Redesigning an antibody Fv against a bacterial enamine/imine deaminase

The target is a bacterial enamine/imine deaminase, a member of a protein family that clears reactive enamine and imine intermediates by hydrolysis. The binder is an antibody Fv, made of a heavy and a light variable domain. All structures and outcomes here are computed; none is measured. Residues are numbered sequentially along each chain as shown, not by an antibody scheme.

Target sequence: MSRRTVNASNAAAVGPYSHATWAGDLLFCSGQTPLDPSNGKLVDGNVADQTRQCFDNLFQVLEAAGLEPDDVVSVNVYLTDMDDFAQMNEIYATRFSSPYPARTTIGCASLPLGARIEIGLTAKRHS

Starting binder: VH: QVQLQESGPGLVKPSQTLSLTCTVSGGSITSSGYDWSWIRQPPGKGLEWIGVIYDNGITFYSPSLKSRVSISWDTSKNQFSLKLSSVTPADTAVYYCARSSRRRGPAAFDYWGQGTMVTVSS VL: QSALTQPPSVSGTPGQSVTISCAGANNNVGRYNSVSWYQQLPGTAPKLMIYKVSKRASGIPDRFSGSKSGNTASLTISGLQAEDEADYYCASRTSYDNAVFGTGTKLTVL

In silico complex, binder last:
């Protein structure tokens, strides 16, 4: 059975992966770095600016799948420096309304392109 | 029904700080899911977004103005305010406060104040 | 940030349909499904007409409709009425701004 994929038509180019894949009603979204899709570079700025861009990239994928932020059920946040948690969390709180999705936040050694943050998520369509 | 009203001086001298306040009634500026923005329109020209304060007090500013702009709030008075430093005649505009929601998206301002004209002149 | 490009003016006669285009820089319109349209009468604040490309704001008649194709959004006003004469602005988000507005279009009803 072939994978049912979602690729946002105007999002950044991807490697050997899709922006998201369906499993029943669940949408599994690939992790997004704070890449500006218009120029292929990480956005300038601090971790707050980069957190905002990660969500913008993910939400574009949700929209291509016909979903909204309220459909998100689980979020994974990856930071290269846990001292950035507070700034990340302040922006994170502006991206969702209560009740919030589940979340895991971890520190890692490095991220693609030297990014300070990467975010992935899983959403569910309701029928 | 939510209403927004701008207030502040209509005339500011060059190099000074422009300071405006938006008073919100019929709803709380801390209500979940709503964002509060300042937007300006120079006479005879288009609209320019300045910045936002979110329902948790975090601010975000247009890069073109970020070095000169500050947005703050006083939740006990249900007000949010704009300060724009080092003004020049190019900052002459009608200044609006406006609300958006995360559900409609950041570029969808459903309530606006009436606007207040600020002239920068010596 | 570069303004979104709109025609400076469009005109029509009562009962006709007119379309106002809004083209993004750096694929901003194509990338985001966040295009809004505003009507501005002289001396008043802008009024939200359309958001998320095609959704009408509360109380907006269905003769106002929005769409996009590629990096260009369109506002279509069918059954044109004299009261529709106004300035119209599009807006969309970018990576850096919550909203970048279009250059504006003056609609004249002949």
């Amino acid at each position: 059975m072939s994978r049912r994929t979602v690729n946002a038509s105007n999002a950044a180019a991807v490697g050997p992966y899709s922006h998201a894949t369906w499993a029943g009603d669940l949408l599994f979204c690939s992790g997004q770095t704070p890449l500006d899709p218009s120029n292929g570079k990480l956005v300038d700025g601090n971790v707050a600016d980069q957190t905002r861009q990660c969500f913008d990239n993910l939400f574009q994928v949700l929209e291509a799948a016909g979903l909204e932020p309220d459909d998100v059920v689980s979020v994974n946040v990856y930071l290269t420096d846990m001292d950035d948690f507070a700034q990340m969390n302040e922006i994170y709180a502006t991206r969702f309304s209560s009740p919030y999705p589940a979340r895991t936040t971890i520190g890692c050694a490095s991220l693609p392109l030297g990014a300070r943050i990467e975010i992935g998520l899983t959403a569910k369509r309701h029928s | 029904q939510v209403q927004l009203q701008e207030s502040g001086p209509g005339l500011v001298k060059p190099s000074q700080t422009l300071s405006l306040t938006c008073t919100v009634s019929g709803g709380s500026i801390t209500s979940s899911g709503y964002d509060w923005s300042w937007i300006r329109q120079p006479p005879g020209k288009g609209l320019e977004w300045i910045g936002v304060i979110y329902d948790n007090g975090i601010t975000f500013y247009s890069p073109s103005l970020k070095s000169r702009v500050s947005i703050s709030w006083d939740t006990s008075k249900n007000q949010f305010s704009l300060k724009l430093s080092s003004v020049t005649p190019a900052d002459t505009a009608v200044y609006y406060c406006a609300r958006s929601s995360r559900r409609r998206g950041p570029a969808a301002f459903d309530y606006w104040g009436q606007g207040t004209m600020v002239t920068v002149s010596s | 940030q570069s303004a979104l490009t709109q025609p400076p003016s469009v005109s029509g006669t009562p009962g006709q349909s007119v379309t106002i285009s809004c083209a993004g820089a750096n694929n901003n319109v194509g990338r985001y499904n966040s295009v809004s349209w505003y009507q501005q009468l002289p001396g008043t604040a802008p009024k939200l007409m359309i958001y998320k490309v095609s959704k009408r704001a509360s109380g907006i008649p269905d003769r106002f409709s929005g769409s996009k194709s590629g990096n260009t959004a369109s506002l279509t006003i069918s059954g044109l009425q004299a009261e529709d004469e106004a300035d119209y602005y599009c807006a969309s988000r970018t990576s850096y701004d919550n909203a970048v507005f279009g250059t504006g279009t003056k609609l004249t009803v002949l």

The site combines helical residues, among them Asp49, Arg52, Asp56, Glu63, Asp70, Glu90, Ile91 and Thr94, with loop residues such as Asp36, Glu68, Phe96, Ser97 and Ser98. It is therefore largely acidic, with two basic residues, Arg52 and Arg95, and a small patch of hydrophobic and hydroxyl-bearing side chains. The starting binder has no reliably predicted placement on it. Each mutant is compared with the parent, the best design so far, and replaces it only if it ranks higher.

The first mutant carries two changes, heavy Asn56Asp in CDR-H2 and light Asn27Thr in CDR-L1. With no dependable placement for the parent, the contacts of the old residues cannot be stated. The mutant is inferior by the score, and the parent stays. Its own placement is equally uncertain, so the contacts offer no explanation.

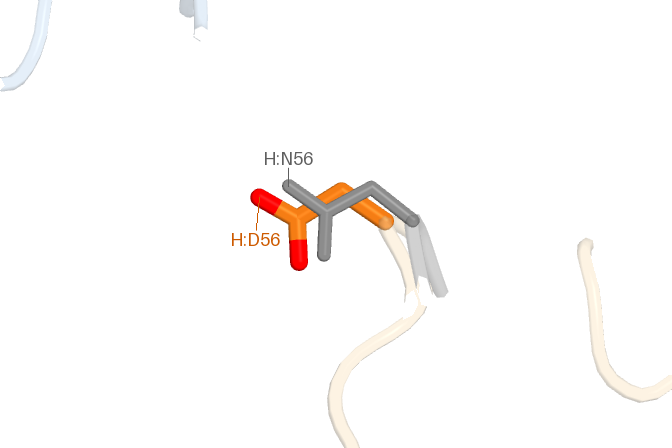
Heavy Asn56Asp, with the old binder laid onto the new pose: old side chain gray, new one orange, and no target residue (blue in these views) close enough to be drawn. In every panel, a dashed line is a polar contact in that particular model; the discussion ignores those that don't recur across predictions.

The next mutant combines heavy Arg102Lys in CDR-H3 with light Tyr96Lys in CDR-L3. Again, nothing certain can be said of what the old residues touch. Computed binding goes up by a large margin, and this mutant becomes the parent. Heavy Lys102 now hydrogen-bonds to the backbone of target Ala93 and Phe96 and rests against Thr94. Light Lys96 forms a salt bridge with Asp49, though it also lies near the like-charged Arg52. A lysine opposite an acidic residue probably helps, but the two changes are not separated.

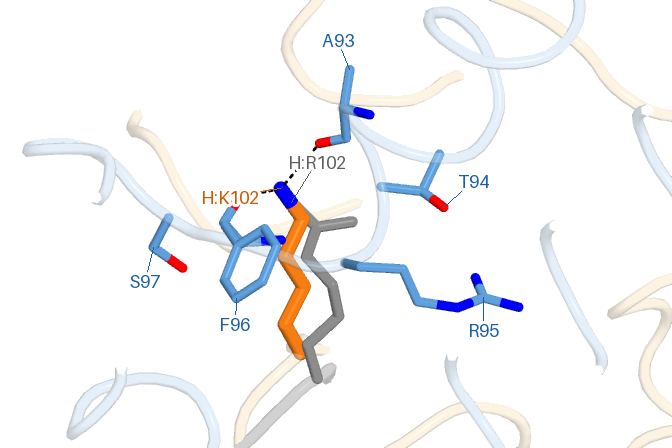
Heavy Arg102Lys, with target residues Ala93, Thr94, Arg95, Phe96 and Ser97.

Light Asp97Gln alters CDR-L3, where the parent's aspartate makes salt bridges with target Arg52 and Arg95. Glutamine is polar but uncharged. The mutant is far inferior by the score, and the parent is retained. No trustworthy placement remains. The likely reason is the loss of the negative charge that pairs with the two arginines.

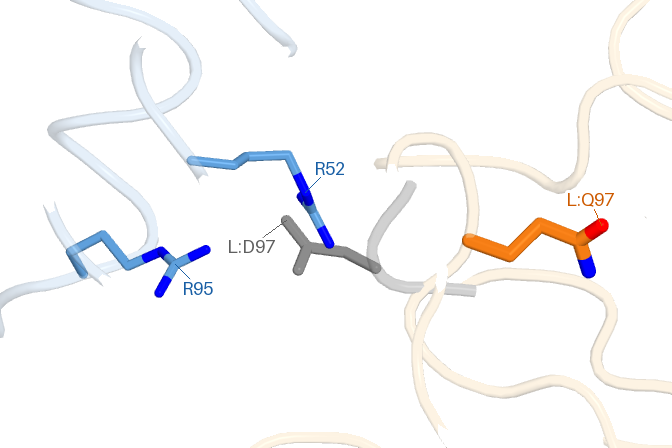
Light Asp97Gln, with target residues Arg52 and Arg95.

Two light-chain changes come together next: Asn33Arg in CDR-L1 and Arg93Tyr in CDR-L3. In the parent, Asn33 hydrogen-bonds to target Glu63, while Arg93 forms a salt bridge with Asp56 and sits near Arg95. Computed binding goes down sharply, so the parent stays. The new Arg33 only grazes Gln53 and Asp56, and Tyr93 only grazes Asp56, although light Tyr32 gains contact with Gln60. Losing the charge pair with Asp56 may contribute, but the pair of changes cannot be untangled.

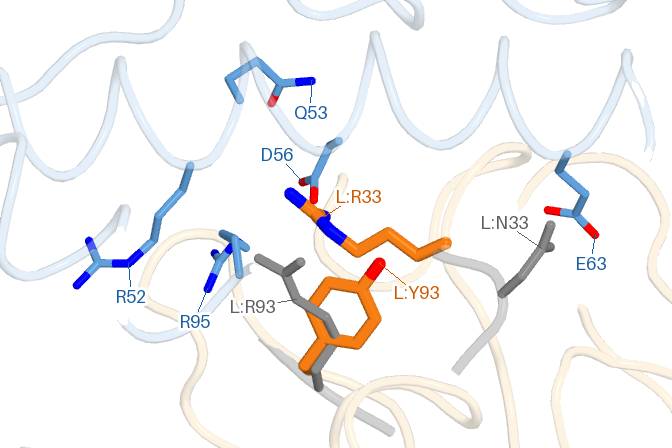
Light Arg93Tyr and Asn33Arg, with target residues Arg52, Gln53, Asp56, Glu63 and Arg95.

Heavy Tyr54Asp, in CDR-H2, replaces an aromatic residue that lies against target Thr94 with a small acidic one. By the score the mutant is far inferior, and it is not carried forward. The binder is predicted to sit differently, with Asp54 hydrogen-bonding to Asn46 and lying close to the like-charged Asp49. An added negative charge probably suits this acidic surface poorly.

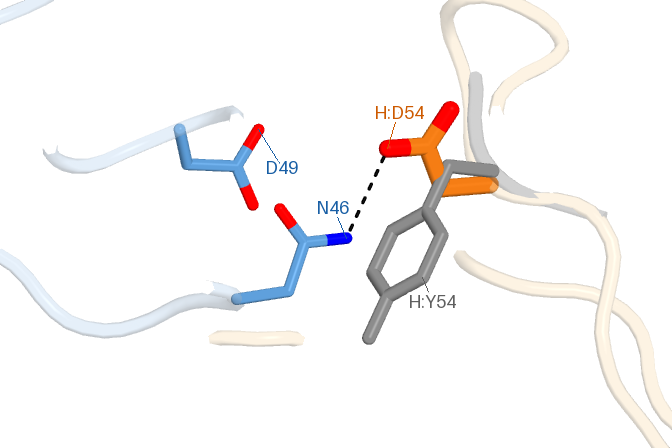
Heavy Tyr54Asp, with the old binder laid onto the new pose and target residues Asn46 and Asp49.

Light Ser95Arg puts a long, positively charged side chain into CDR-L3, where the parent's serine makes only slight contact with target Arg52. The parent holds its place, as computed binding goes down by a large margin. The placement is no longer dependable. Bulk and positive charge near Arg52 are the likely trouble.

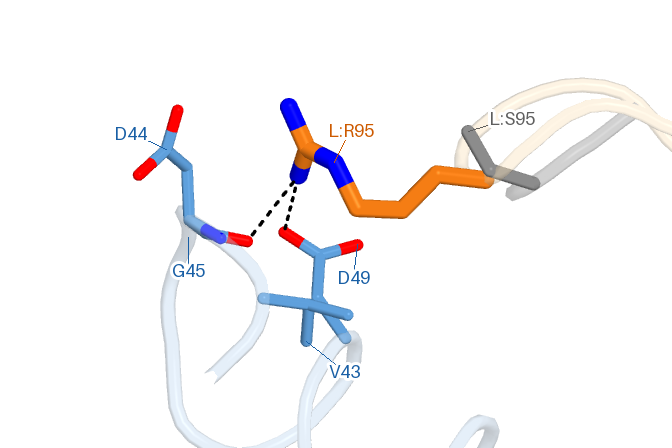
Light Ser95Arg, with target residues Val43, Asp44, Gly45 and Asp49.

The following mutant changes two neighbors in CDR-H3, heavy Lys102Trp and heavy Arg103Tyr. In the parent, Lys102 hydrogen-bonds to the backbone of target Ala93 and Phe96 and touches Thr94, while Arg103 forms a salt bridge with Asp70. The result is far inferior by the score, and the parent remains. Neither new residue has a dependable contact. Both changes replace a positive charge with an aromatic ring, which may explain the drop, but their shares are unknown.

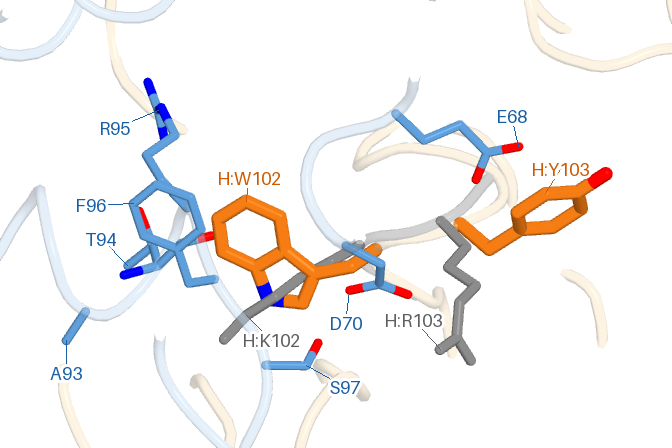
Heavy Lys102Trp and Arg103Tyr, laid onto the earlier design's pose, with target residues Glu68, Asp70, Ala93, Thr94, Arg95, Phe96 and Ser97.

Heavy Phe60Trp in CDR-H2 is paired with heavy Lys102Ser in CDR-H3. Phe60 lightly meets target Arg52 and Ile91 in the parent, and Lys102 makes the contacts just described. A large fall in computed binding follows, and the parent is kept. The predicted placement is lost. Serine is too short to replace lysine's reach, a plausible factor, though the larger ring at 60 may matter as well.

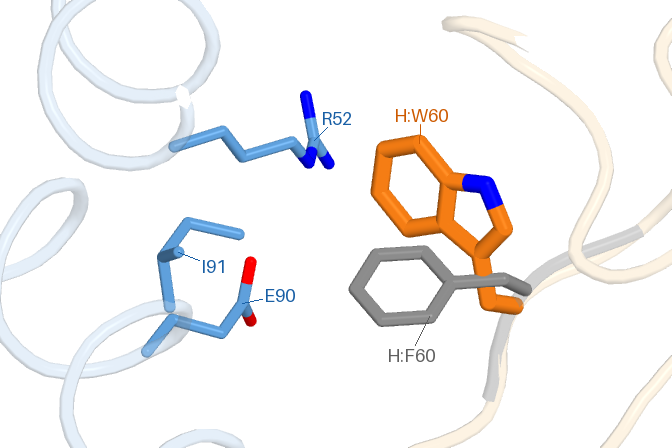
Heavy Phe60Trp, laid onto the earlier design's pose, with target residues Arg52, Glu90 and Ile91.

Heavy Gly33Tyr gives a side chain to a CDR-H1 position where the parent's glycine makes only marginal contact with target Ser97. The mutant is superior by the score and becomes the new parent. Tyr33 lies against Ser97 and hydrogen-bonds to the backbone of Ser98, while neighboring Ser32 gains a hydrogen bond from its own backbone to Ser97. The likely gain is a large side chain, both aromatic and polar, where there was none.

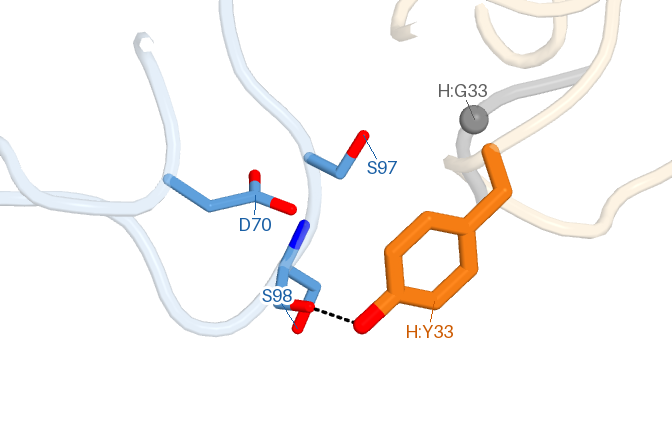
Heavy Gly33Tyr, with target residues Asp70, Ser97 and Ser98.

Heavy Ser32Ala in CDR-H1 is joined by heavy Ile58Leu in CDR-H2. In the parent, Ser32 uses its backbone to hydrogen-bond to target Ser97 and its side chain to hydrogen-bond to the backbone of Ser98, and it lies against both; Ile58 rests on Glu90. The mutant proves far inferior by the score, leaving the parent in place. Ala32 keeps only its contact with Ser98, whereas Leu58 still rests on Glu90. Alanine's missing hydroxyl is a reasonable suspect, not a proven one.

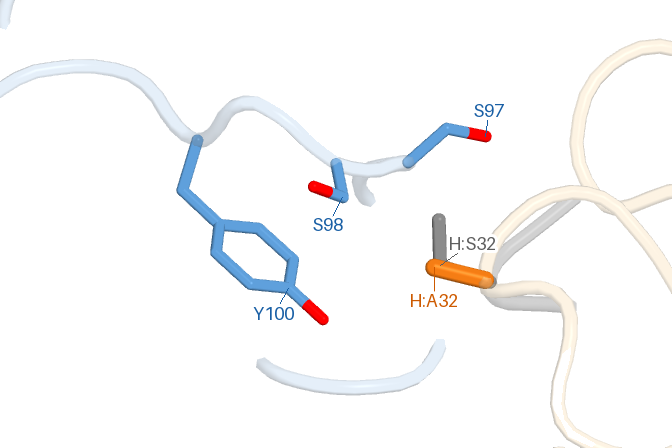
Heavy Ser32Ala, with target residues Ser97, Ser98 and Tyr100.

Light Asn33Lys in CDR-L1 and light Asp97Glu in CDR-L3 are tried together. The parent's Asn33 hydrogen-bonds to target Glu63, and Asp97 pairs with Arg52 and Arg95. Computed binding goes down strongly, and the parent stands. Glu97 keeps both salt bridges, but Lys33 barely reaches Glu63 and light Lys96 no longer lies against Asp49. Retaining the charge at 97 is evidently not enough here; which change does the harm remains open.

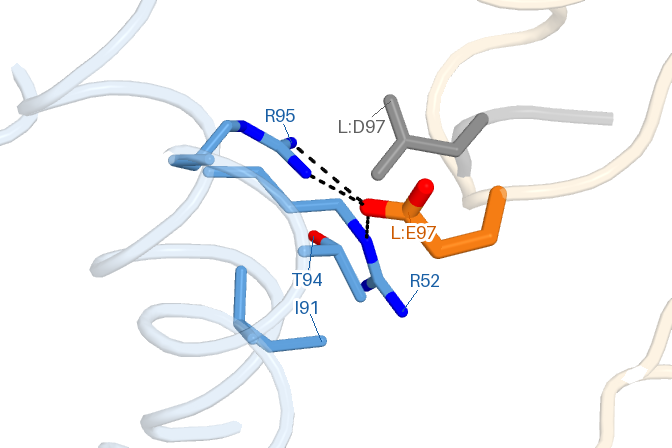
Light Asp97Glu, with target residues Arg52, Ile91, Thr94 and Arg95.

Light Ser95Gly removes the side chain that, in the parent, lightly touches target Arg52. This mutant is inferior by the score, and the parent is retained. Gly95 has no lasting contact, and neighboring Lys96 loses its packing against Asp49. Since arginine also fails here, a small polar side chain seems to fit best.

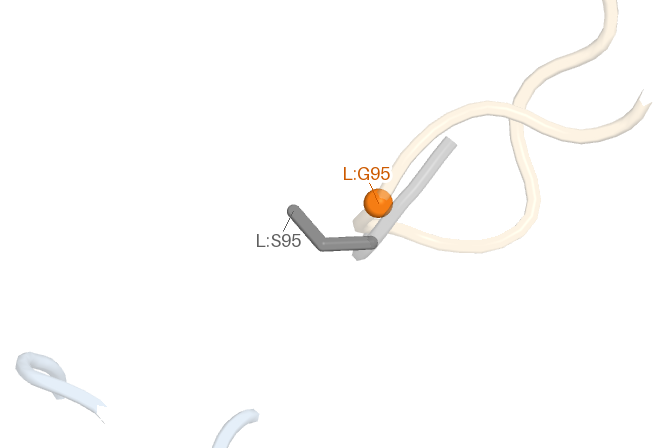
Light Ser95Gly, with no target residue close enough to be drawn.

Heavy Lys102Arg keeps the positive charge in CDR-H3 but changes its shape. The parent's lysine hydrogen-bonds to the backbone of target Ala93 and Phe96 and touches Thr94. Computed binding goes down, and the parent stays. Arg102 keeps only the hydrogen bond to the backbone of Phe96; heavy Tyr33 loses its own to Ser98, while heavy Phe60 gains contact with Thr94. Charge alone does not appear to satisfy this position; arginine's larger end group probably fits less well.

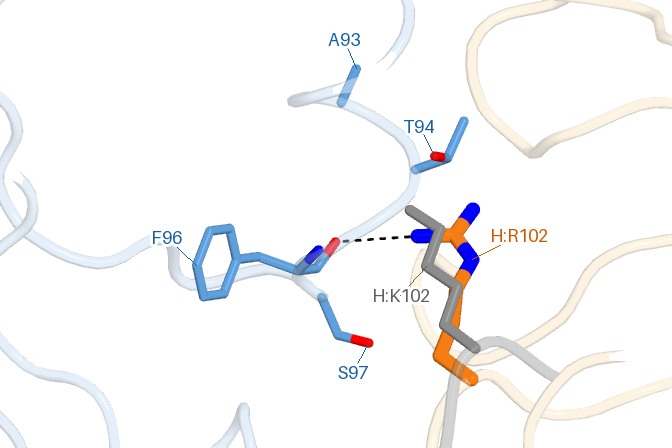
Heavy Lys102Arg, with target residues Ala93, Thr94, Phe96 and Ser97.

Heavy Phe60Leu exchanges an aromatic ring in CDR-H2 for a smaller aliphatic side chain. In the parent, Phe60 lies against target Ile91. The mutant is inferior by the score and is set aside. Leu60 has no steady contact, and the hydrogen bonds of heavy Lys102 and Tyr33 to the target backbone disappear. Leucine probably offers too little surface.

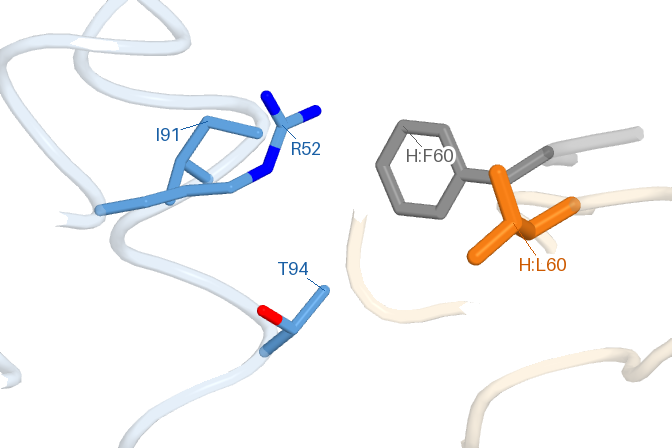
Heavy Phe60Leu, with target residues Arg52, Ile91 and Thr94.

Heavy Ser32Asn in CDR-H1 accompanies light Asp97Trp in CDR-L3. The parent's Ser32 hydrogen-bonds with target Ser97 and Ser98, and Asp97 pairs with Arg52 and Arg95. The mutant is far inferior by the score, so the parent remains. Asn32 keeps the serine's contacts and adds a hydrogen bond to Ser98, but Trp97 only skims Arg52. The lost charge at 97 is the likelier cause, though the changes are not separated.

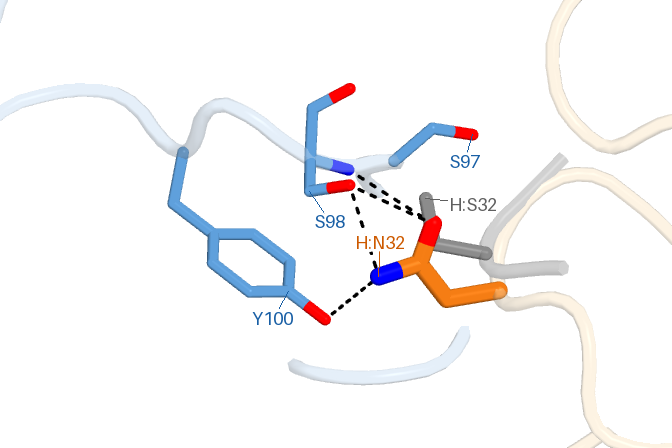
Heavy Ser32Asn, with target residues Ser97, Ser98 and Tyr100.

Heavy Phe60Tyr keeps the ring that rests on target Ile91 in the parent and adds a hydroxyl. Computed binding goes down, and the parent is kept. Tyr60 makes only faint contact with Glu90 and Ile91, while heavy Arg103 gains contact with Glu68. The added polarity probably suits the hydrophobic Ile91 less well.

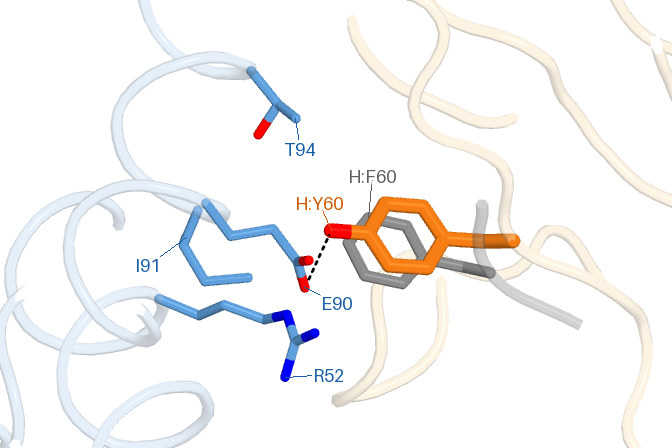
Heavy Phe60Tyr, with target residues Arg52, Glu90, Ile91 and Thr94.

Heavy Asp35Asn removes a negative charge in CDR-H1 at a position with no steady target contact in the parent. The mutant is superior by the score and becomes the parent. Asn35 does not touch the target either; the one recorded gain is heavy Phe60 resting on Thr94. Any benefit must therefore be indirect, and the contacts do not explain it.

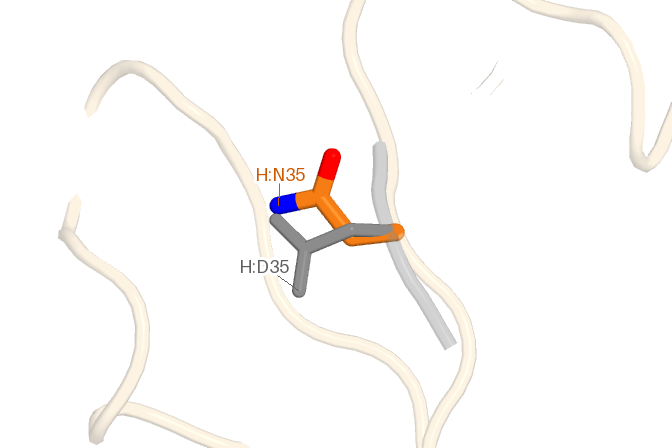
Heavy Asp35Asn, with no target residue close enough to be drawn.

This mutant is the best design overall, and by the score it is far superior to the starting binder. It carries heavy Gly33Tyr, Asp35Asn and Arg102Lys, and light Tyr96Lys.

Final binder: VH: QVQLQESGPGLVKPSQTLSLTCTVSGGSITSSYYNWSWIRQPPGKGLEWIGVIYDNGITFYSPSLKSRVSISWDTSKNQFSLKLSSVTPADTAVYYCARSSKRRGPAAFDYWGQGTMVTVSS VL: QSALTQPPSVSGTPGQSVTISCAGANNNVGRYNSVSWYQQLPGTAPKLMIYKVSKRASGIPDRFSGSKSGNTASLTISGLQAEDEADYYCASRTSKDNAVFGTGTKLTVL

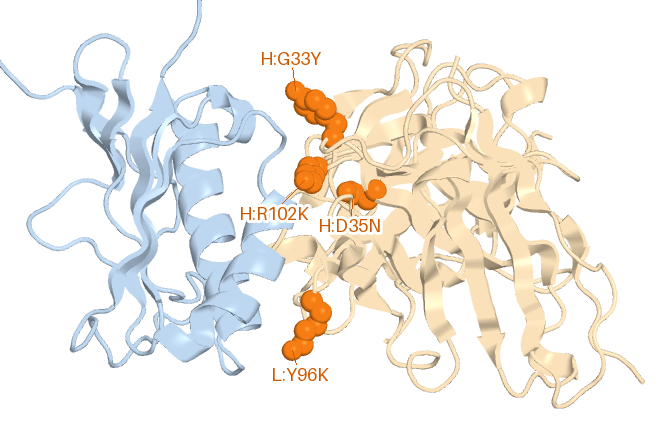
The whole final complex, target pale blue and binder pale orange, with the side chains that differ from the start as orange spheres.

The predictions favor a binder that matches this site's charges and fills its small uncharged patch. On the heavy chain, position 102 wants lysine: arginine alone is inferior, and tryptophan and serine fail in company with other changes. Position 33 favors tyrosine over glycine, and position 60 favors phenylalanine, since leucine and tyrosine each lower the computed binding. Tyrosine at 54 should not give way to aspartate. Serine at 32 and arginine at 103, which pairs with Glu68 and Asp70 in the final model, look worth keeping, but they are tested only alongside other changes. Asparagine at 35 helps for reasons the contacts leave unclear.

On the light chain, position 97 wants a negative charge facing Arg52 and Arg95. Aspartate is the safe choice, as glutamine fails alone and glutamate is tried only with a second change. Position 95 wants a small polar serine, not arginine or glycine. Lysine at 96 and arginine at 93 pair with Asp49 and Asp56, and arginine at 31 with Asp36, although none of these is tested in isolation. What the predictions advise against is new negative charge near the acidic residues, bulky positive charge beside Arg52, and the loss of an existing charge pair.